# Nanobody mutations against a cobalt-precorrin-7 methyltransferase

A phenylalanine sits on a strand of the target, cobalt-precorrin-7 (C(5))-methyltransferase from Lactobacillales, in a site it shares with threonines and charged side chains. The binder is a 117-residue nanobody.

Target sequence: MITVTGIGPGEETLVLNRVLDEIKQAEIVIGSTRQLEIVPSTFTGLKKELPKKLSELEDFLQQEKAKRIVLLASGEPLLYGIGNWLSNKFDEEEIQIIPGISSMQYLFSRLKLSMNDTYLTSSHGKEPNFDLILSLPKVALVTDEKIGPFQIAEEIRRRGLNRTIFIGENLSYPEEKIRTFNESTVPNEKYEMNVVVLLDEG

Starting nanobody: QLQLVESGGGLVQAGGSLRLSCTASGSVYSMGWFRQGPGKEREFVASIDWDTGDPYYVDSVKGRFTISRDNAKNTLYLQMNSLKSEDTAVYYCAALEVRRGRGKRHWGKGTRVTVSS

Here is the predicted structure of the unmutated complex.
């Protein structure tokens, strides 16, 4: 049984109790170095670092799936996360998915904004559908270095549109920075791991 | 309604300095300065995130202008040094408010800065 479980946005207190219960019963726990830091010192099974290639992870999981395996996912496994990959590679009977608090949910909580009717998307790995998302009153994106907050702001400006733009970097970690801009004021700088919220102006 | 009250504009010789200020009547998420020169469109100059205090500048003013804020007085400042004739413009204070789930953009009336040679 392969269990993928969300470990929340980063802060230890935002790790759900269910995650610790699943780890306690696991024979193998797989994650990045940072993700594995949540594993209690009392864990006696195998802690395995996530391999660089997903094909290596797939091979390992296929070989060992008779054991109780926990695969750690940052935030929420099905929100642009490794849970989506797992669901494509394994049958439903072979996997279990445990939710976590996403960095998007966390940012909305910090902003005290309703998540209702928010369009959730990503700029990671491809250009967002700007025609769609800039027709909507509220959008949240996970971004990457290629299409980050500045590039999104540039596209809003190019279209002659107005948006309030929140940028949350390193959400729930001590280095967390949450800043507010509009399309004309987002700086052209390097951003840490971030979520962008686009809010219409009224 | 959120009110923005600007001051500090005037006539100054090239190479001189001026300090603009803008006081907001209520809570803001960020504040900044825009300017509109003769025959030009309004352009961004500098902004500051109200919570973190992080500043951002357009390239043409970096090293010459310094934006700052005083949270206790709810006041934004722009220190303008080494002024050039191309800095001549009406300078507008701008603020972003978020109220009841909606973004709102506010503008001051503007203060004129004239840089003479």
């Amino acid at each position: 049984m392969i269990t993928v479980t969300g470990i929340g946005p980063g802060e230890e207190t935002l790790v759900l109790n269910r995650v610790l219960d699943e780890i306690k019963q696991a024979e193998i726990v797989i994650g990045s170095t940072r993700q594995l830091e949540i594993v209690p010192s009392t864990f006696t099974g195998l802690k395995k670092e996530l391999p660089k290639k997903l094909s290596e992870l797939e091979d390992f999981l296929q070989q060992e799936k008779a054991k109780r395996i926990v695969l750690l996912a940052s935030g929420e496994p099905l929100l642009y996360g490794i849970g989506n990959w797992l669901s494509n590679k394994f049958d439903e009977e072979e996997i279990q998915i445990i939710p976590g608090i996403s960095s998007m949910q966390y940012l909305f909580s910090r902003l005290k904004l309703s998540m209702n009717d928010t369009y959730l998307t990503s700029s990671h790995g491809k250009e967002p559908n700007f025609d769609l998302i800039l027709s909507l009153p509220k959008v949240a994106l996970v971004t990457d270095e290629k299409i980050g907050p500045f590039q999104i702001a540039e596209e809003i400006r190019r279209r002659g549109l107005n948006r309030t733009i929140f940028i949350g970097e390193n959400l729930s970690y001590p280095e967390e920075k949450i800043r507010t801009f509009n399309e004309s004021t987002v700086p052209n700088e390097k951003y840490e791991m971030n979520v962008v919220v686009l809010l219409d102006e009224g | 309604q959120l009110q923005l009250v600007e001051s500090g504009g005037g006539l100054v010789q090239a190479g001189g300095s001026l300090r603009l200020s803008c006081t907001a009547s209520g809570s803001v998420y960020s504040m900044g300065w825009f300017r509109q020169g003769p025959g030009k469109e309004r352009e961004f100059v500098a902004s500051i995130d109200w919570d973190t205090g992080d500043p951002y500048y357009v390239d043409s003013v970096k090293g010459r202008f310094t934006i700052s804020r005083d949270n206790a007085k709810n006041t934004l400042y722009l220190q303008m040094n080494s002024l050039k004739s191309e800095d001549t413009a009406v300078y507008y204070c701008a603020a972003l408010e978020v109220r009841r789930g909606r973004g709102k953009r506010h503008w001051g009336k503007g203060t004129r800065v004239t840089v003479s040679s």

All structures and outcomes here come from computation, not experiment. Residues are numbered sequentially along each chain, without an antibody scheme. Each round mutates the parent sequence, meaning the best nanobody so far.

## Round 1: L96G

Leu96, in the binder's third binding loop (CDR3), rests against target Phe181 and Asn182. Does L96G weaken predicted binding?

Yes, greatly. The variant cannot be placed reliably on the target. Glycine probably removes nonpolar support and loosens the loop, so Leu96 stays.

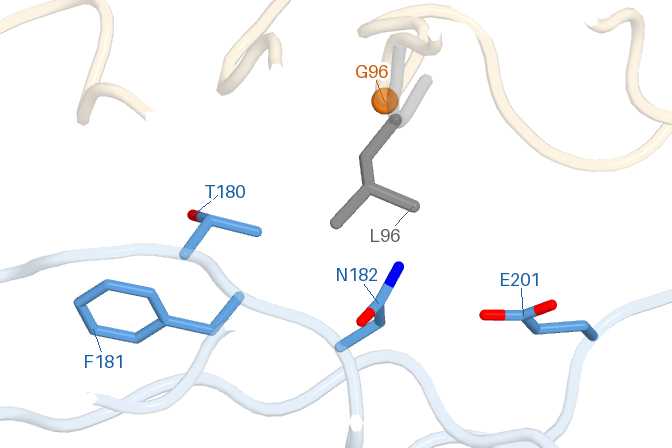
L96G is laid onto the earlier pose near target Thr180, Phe181 and Asn182, with the old side chain gray, the new residue orange and the target blue. Each close-up shows one of several predicted models, with close polar atoms joined by dashes; a bond that most other predictions lack is treated as absent in the text.

## Round 2: R105F

In CDR3, Arg105 hydrogen-bonds to target Asn162, touches Asn182 and forms salt bridges with Glu183 and Glu201. Is modelled binding diminished in the R105F variant?

No; it is enhanced, and R105F is kept. The binder shifts, laying Phe105 against the target strand at Thr180, Phe181 and Asn182, while binder Tyr29 gains a hydrogen bond to target Leu111. Burying a ring may be worth more here than exposed salt bridges, though the shift could also contribute.

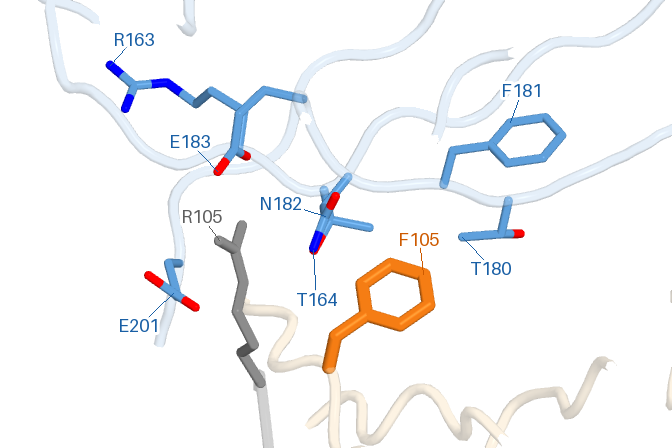
R105F is shown with target Thr180, Phe181, Asn182, Glu183 and Glu201.

## Round 3: G101D

Gly101 in CDR3 only grazes target Leu199. Does G101D undermine what the parent sequence already does well?

No, it is predicted to build on it, and is carried forward. Asp101 forms a salt bridge with target Lys138, a likely source of the gain. Binder Arg102 and Lys104 also settle against target Glu201, although binder Gly103 loses its backbone bond to target Gly202.

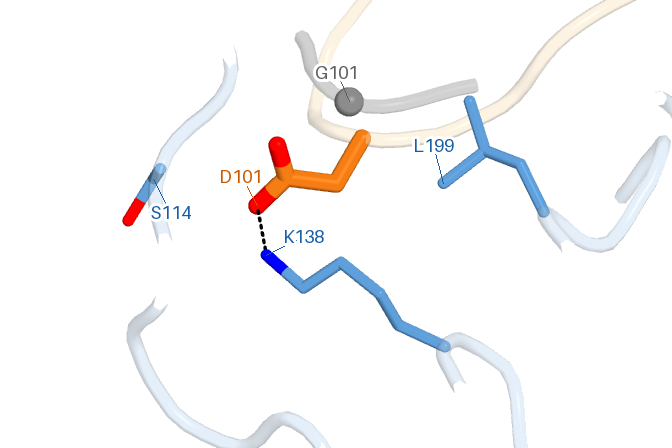
G101D is shown with target Ser114, Lys138 and Leu199.

## Round 4: Y29L

Tyr29 in CDR1 contacts target Leu111 and Phe166 and hydrogen-bonds to the Leu111 backbone. After Y29L, how well is this binder expected to bind?

Probably far less well, so the parent sequence stands. Leu29 keeps Phe166 but loses Leu111, and some CDR3 contacts fall away. Leucine lacks tyrosine's reach and hydroxyl, which seem to matter in this background.

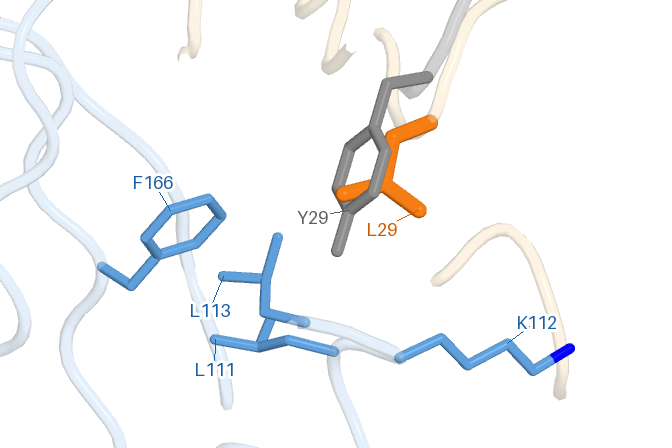
Y29L is shown with target Leu111, Lys112, Leu113 and Phe166.

## Round 5: R100G

Arg100 in CDR3 makes no lasting contact with the target. Does the R100G variant gain or lose affinity?

It gains predicted affinity and becomes the parent sequence. Gly100 merely brushes target Leu113, but binder Gly103 recovers its backbone bond to target Gly202. The benefit may be indirect, with glycine letting the loop settle more comfortably.

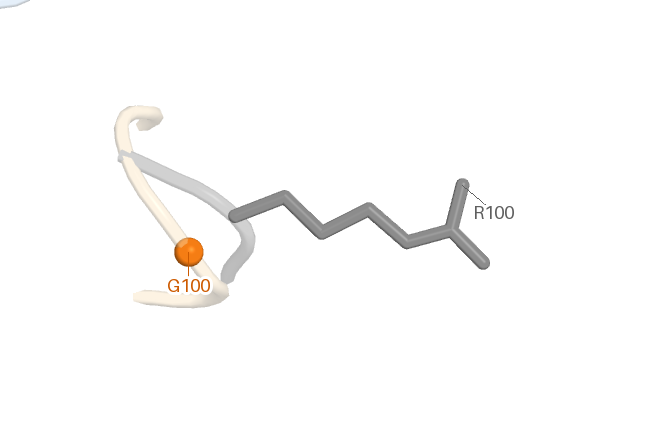
R100G is shown with no target residue close enough to draw.

## Round 6: D101Q and G103A

Binder Asp101 pairs with target Lys138, while the binder's Gly103 backbone hydrogen-bonds to target Thr164, Asp200 and Gly202. Do D101Q and G103A together weaken binding?

Yes, the predicted loss is large, and neither is kept. Gln101 touches Lys138 without a salt bridge, and Ala103 trades the backbone bonds for contact with target Thr164 and Leu199. The lost charge, the added methyl group or both could be responsible.

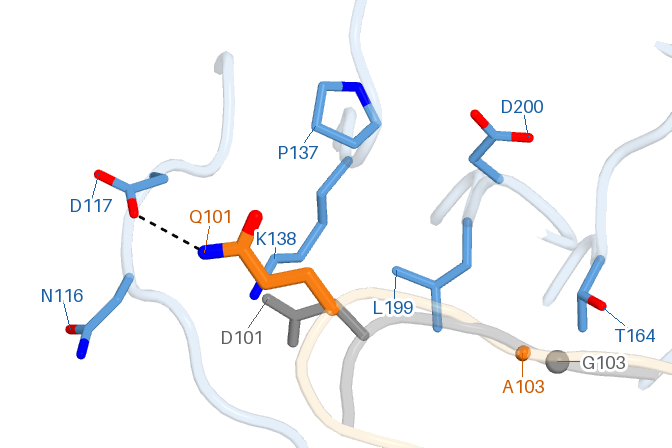
D101Q and G103A are shown with target Lys138, Thr164, Leu199 and Asp200.

## Round 7: Y29L

With Gly100 now in the parent sequence, binder Tyr29 still meets target Phe166 and bonds to the Leu111 backbone. Is binding diminished in this Y29L variant?

Yes, computed binding is sharply diminished, and Tyr29 stays. This time leucine keeps Leu111 and loses Phe166, again without the hydrogen bond. The shorter side chain apparently cannot span both.

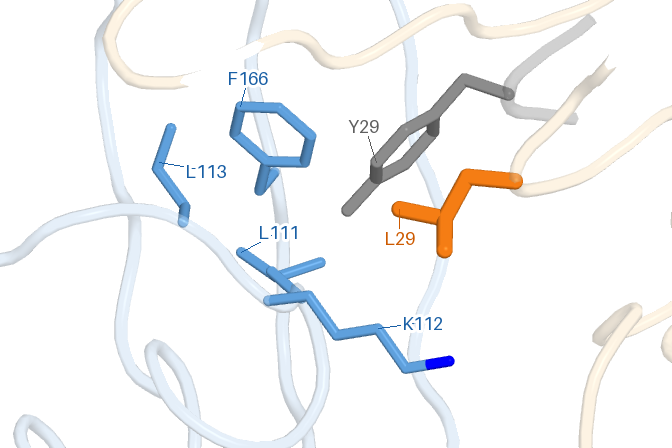
Y29L is shown beside target Leu111, Lys112, Leu113 and Phe166.

## Round 8: D51Y and D101Y

Asp51 in CDR2 and Asp101 in CDR3 form salt bridges with target Lys112 and Lys138, respectively. Do D51Y and D101Y undermine what the parent sequence does well?

Yes, they are predicted to undermine it severely, and both are dropped. No dependable bound arrangement emerges. Lost charge pairing and added bulk are plausible causes, but neither mutation can be singled out.

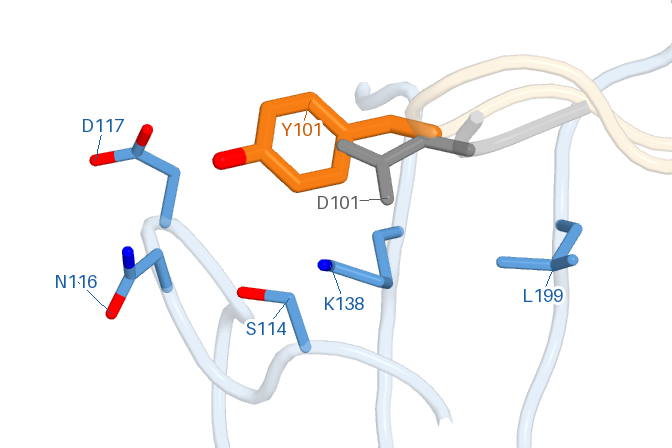
D101Y is shown with target Ser114, Asn116, Asp117, Lys138 and Leu199.

## Round 9: Y29L and D49L

Binder Tyr29 spans target Leu111 and Phe166, and Asp49 in CDR2 forms a salt bridge with target Arg110. After Y29L and D49L, how well is this binder expected to bind?

Probably better than before, and both mutations are carried forward. Leu29 touches Phe166, Leu49 meets target Ile178, and binder Ser30 gains a hydrogen bond to target Thr180. Since Y29L alone sets the same parent sequence far back, D49L appears to supply the gain, perhaps through nonpolar contact with Ile178. Its effect alongside Tyr29 is untested.

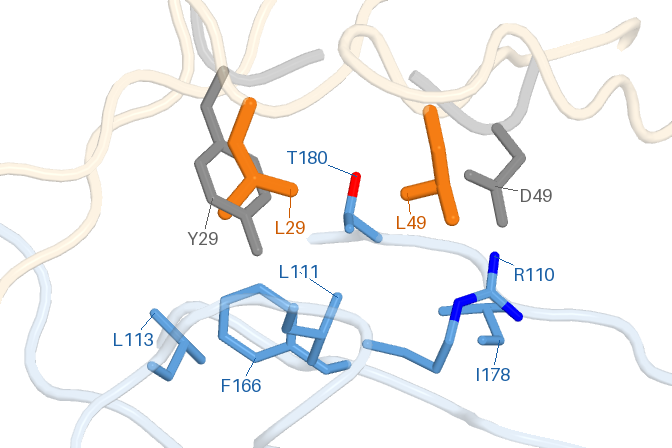
Y29L and D49L are shown with target Arg110, Leu111, Phe166, Ile178 and Thr180.

## Round 10: L49I

Binder Leu49 lies against target Ile178. Does the L49I variant gain or lose affinity?

Neither; predicted affinity is about unchanged, and Leu49 stays. Isoleucine also reaches Ile178, suggesting that nonpolar character matters more here than branching.

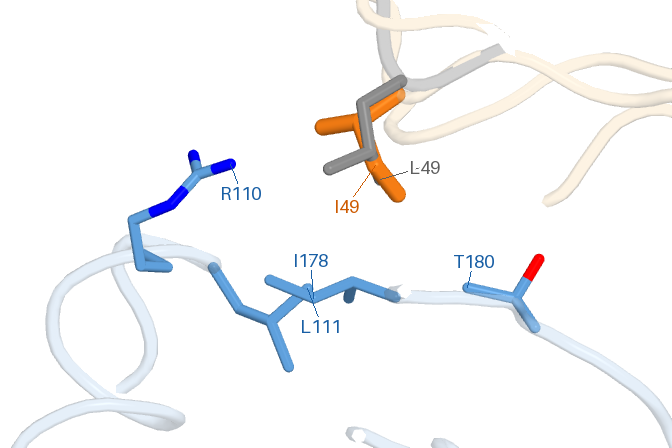
L49I is shown with target Arg110, Leu111, Ile178 and Thr180.

## Round 11: L96Q

Binder Leu96 now nestles among target Thr164, Phe166 and Thr180. Does L96Q weaken modelled binding?

Yes, by a wide margin, so leucine remains. Gln96 keeps those neighbours and hydrogen-bonds to Thr164, but binder Gly103 loses its own bond there and binder Phe105 leaves Thr180. The new bond probably cannot repay the cost of burying a polar amide.

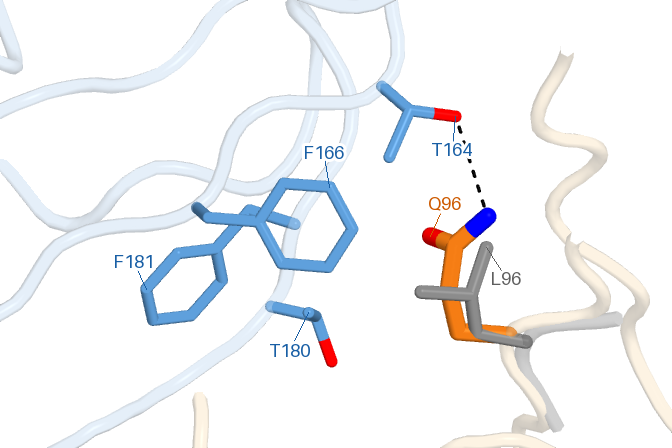
L96Q is shown with target Thr164, Phe166, Thr180 and Phe181.

## Round 12: K104N

Lys104 in CDR3 only skims target Thr164. Is binding diminished in the K104N variant?

No, predicted binding is essentially undiminished, but without a gain the parent sequence stands. Asn104 is just as peripheral. Binder Gly103 loses its bond to Thr164, suggesting that this particular bond is dispensable.

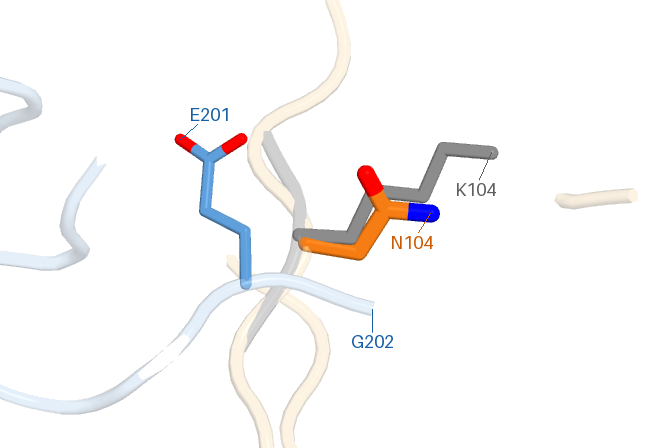
K104N is shown with target Glu201 and Gly202.

## Round 13: S30T

Ser30 in CDR1 hydrogen-bonds to target Thr180. Does S30T undermine what the parent sequence does well?

No, it keeps pace in the prediction, and Ser30 stays. Threonine preserves the bond, and its added contact with Thr180 seems to bring little.

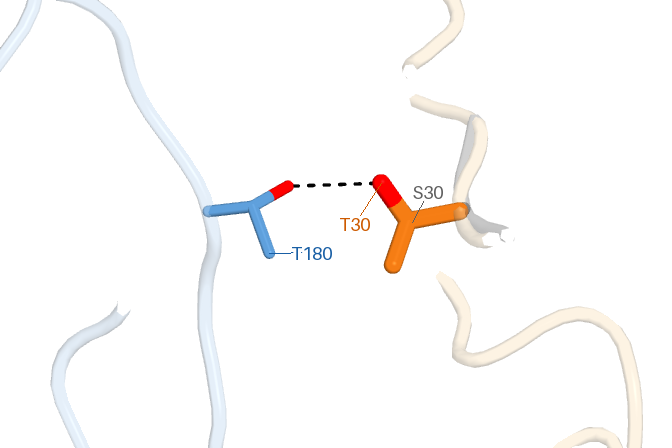
S30T is shown with target Thr180.

## Round 14: V98I

Val98 in CDR3 lightly brushes target Leu113, Phe166 and Leu199. After V98I, how well is this binder expected to bind?

Probably about as well as before, so valine remains. Ile98 sits more firmly against Leu113, but the extra carbon may bury too little surface to matter.

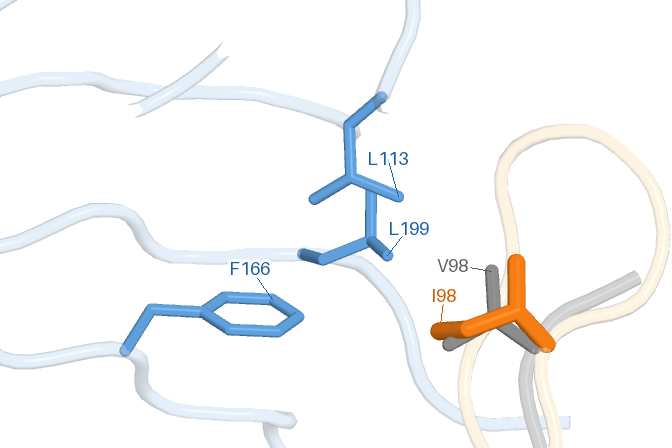
V98I is shown with target Leu113, Phe166 and Leu199.

## Round 15: G103P

Binder Gly103 bonds through its backbone to target Thr164, Asp200 and Gly202. Does the G103P variant gain or lose affinity?

It loses a great deal of predicted affinity and is set aside. Pro103 touches target Leu199 but makes none of those bonds, and binder Leu29, Ser30 and Leu96 also lose contacts. Proline has no backbone NH and restricts the chain, which likely disrupts the loop's fit.

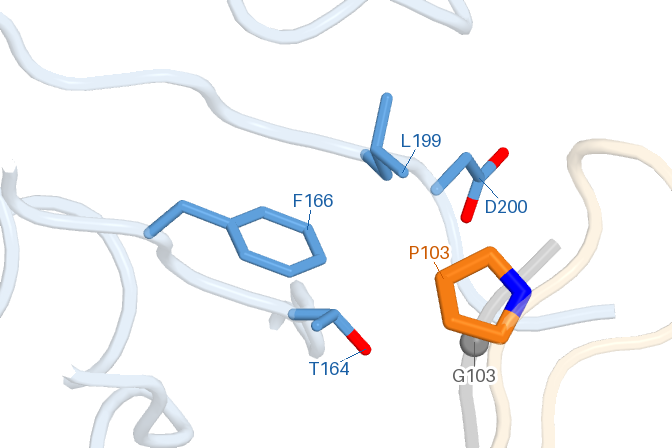
G103P is shown with target Thr164, Phe166, Leu199 and Asp200.

## Round 16: S47N

Ser47, just before CDR2, scarcely reaches target Arg179. Does S47N weaken binding?

No, computed binding looks unaffected, and Ser47 stays. Asn47 hydrogen-bonds to the target backbone at Ile178 and Thr180 and leans on Arg179, while binder Tyr56 loses its Arg179 contact. The gains and losses may cancel.

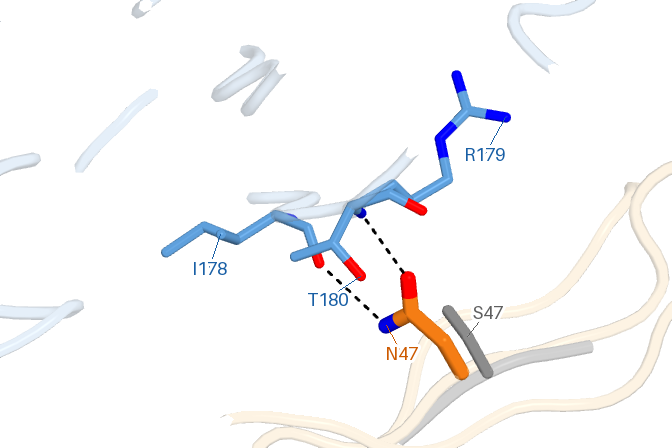
S47N is shown with target Ile178, Arg179 and Thr180.

## What this target wants

The best design is the round 9 variant, carrying Y29L, D49L, R100G, G101D and R105F. It ranks far above the start, with a confidently predicted interface.

Final nanobody: QLQLVESGGGLVQAGGSLRLSCTASGSVLSMGWFRQGPGKEREFVASILWDTGDPYYVDSVKGRFTISRDNAKNTLYLQMNSLKSEDTAVYYCAALEVRGDRGKFHWGKGTRVTVSS

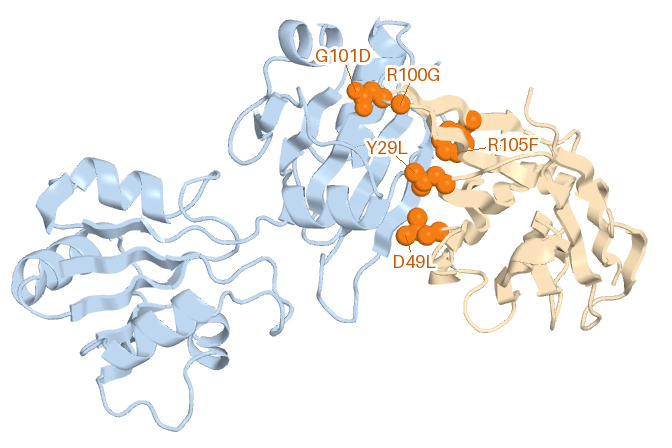
The final complex shows the target in pale blue and the binder in pale orange, with side chains that differ from the start as orange spheres.

The predictions favor nonpolar binder side chains on the target's strands: Leu96 against Thr164, Phe166 and Thr180, Phe105 along Thr180 to Asn182, and leucine or isoleucine at 49 against Ile178. Around these, they favor binder Asp101 facing target Lys138, probably Asp51 facing target Lys112, and glycines at 100 and 103, which seem to let CDR3 pair with the target's C-terminal backbone.

Binder positions 30, 47, 98 and 104 tolerate the modest mutations tried, without predicted gain. The predictions argue against glycine or a polar amide at 96, proline and possibly alanine at 103, replacing both lysine-facing aspartates with tyrosine, and shortening Tyr29 to leucine while position 49 remains aspartate.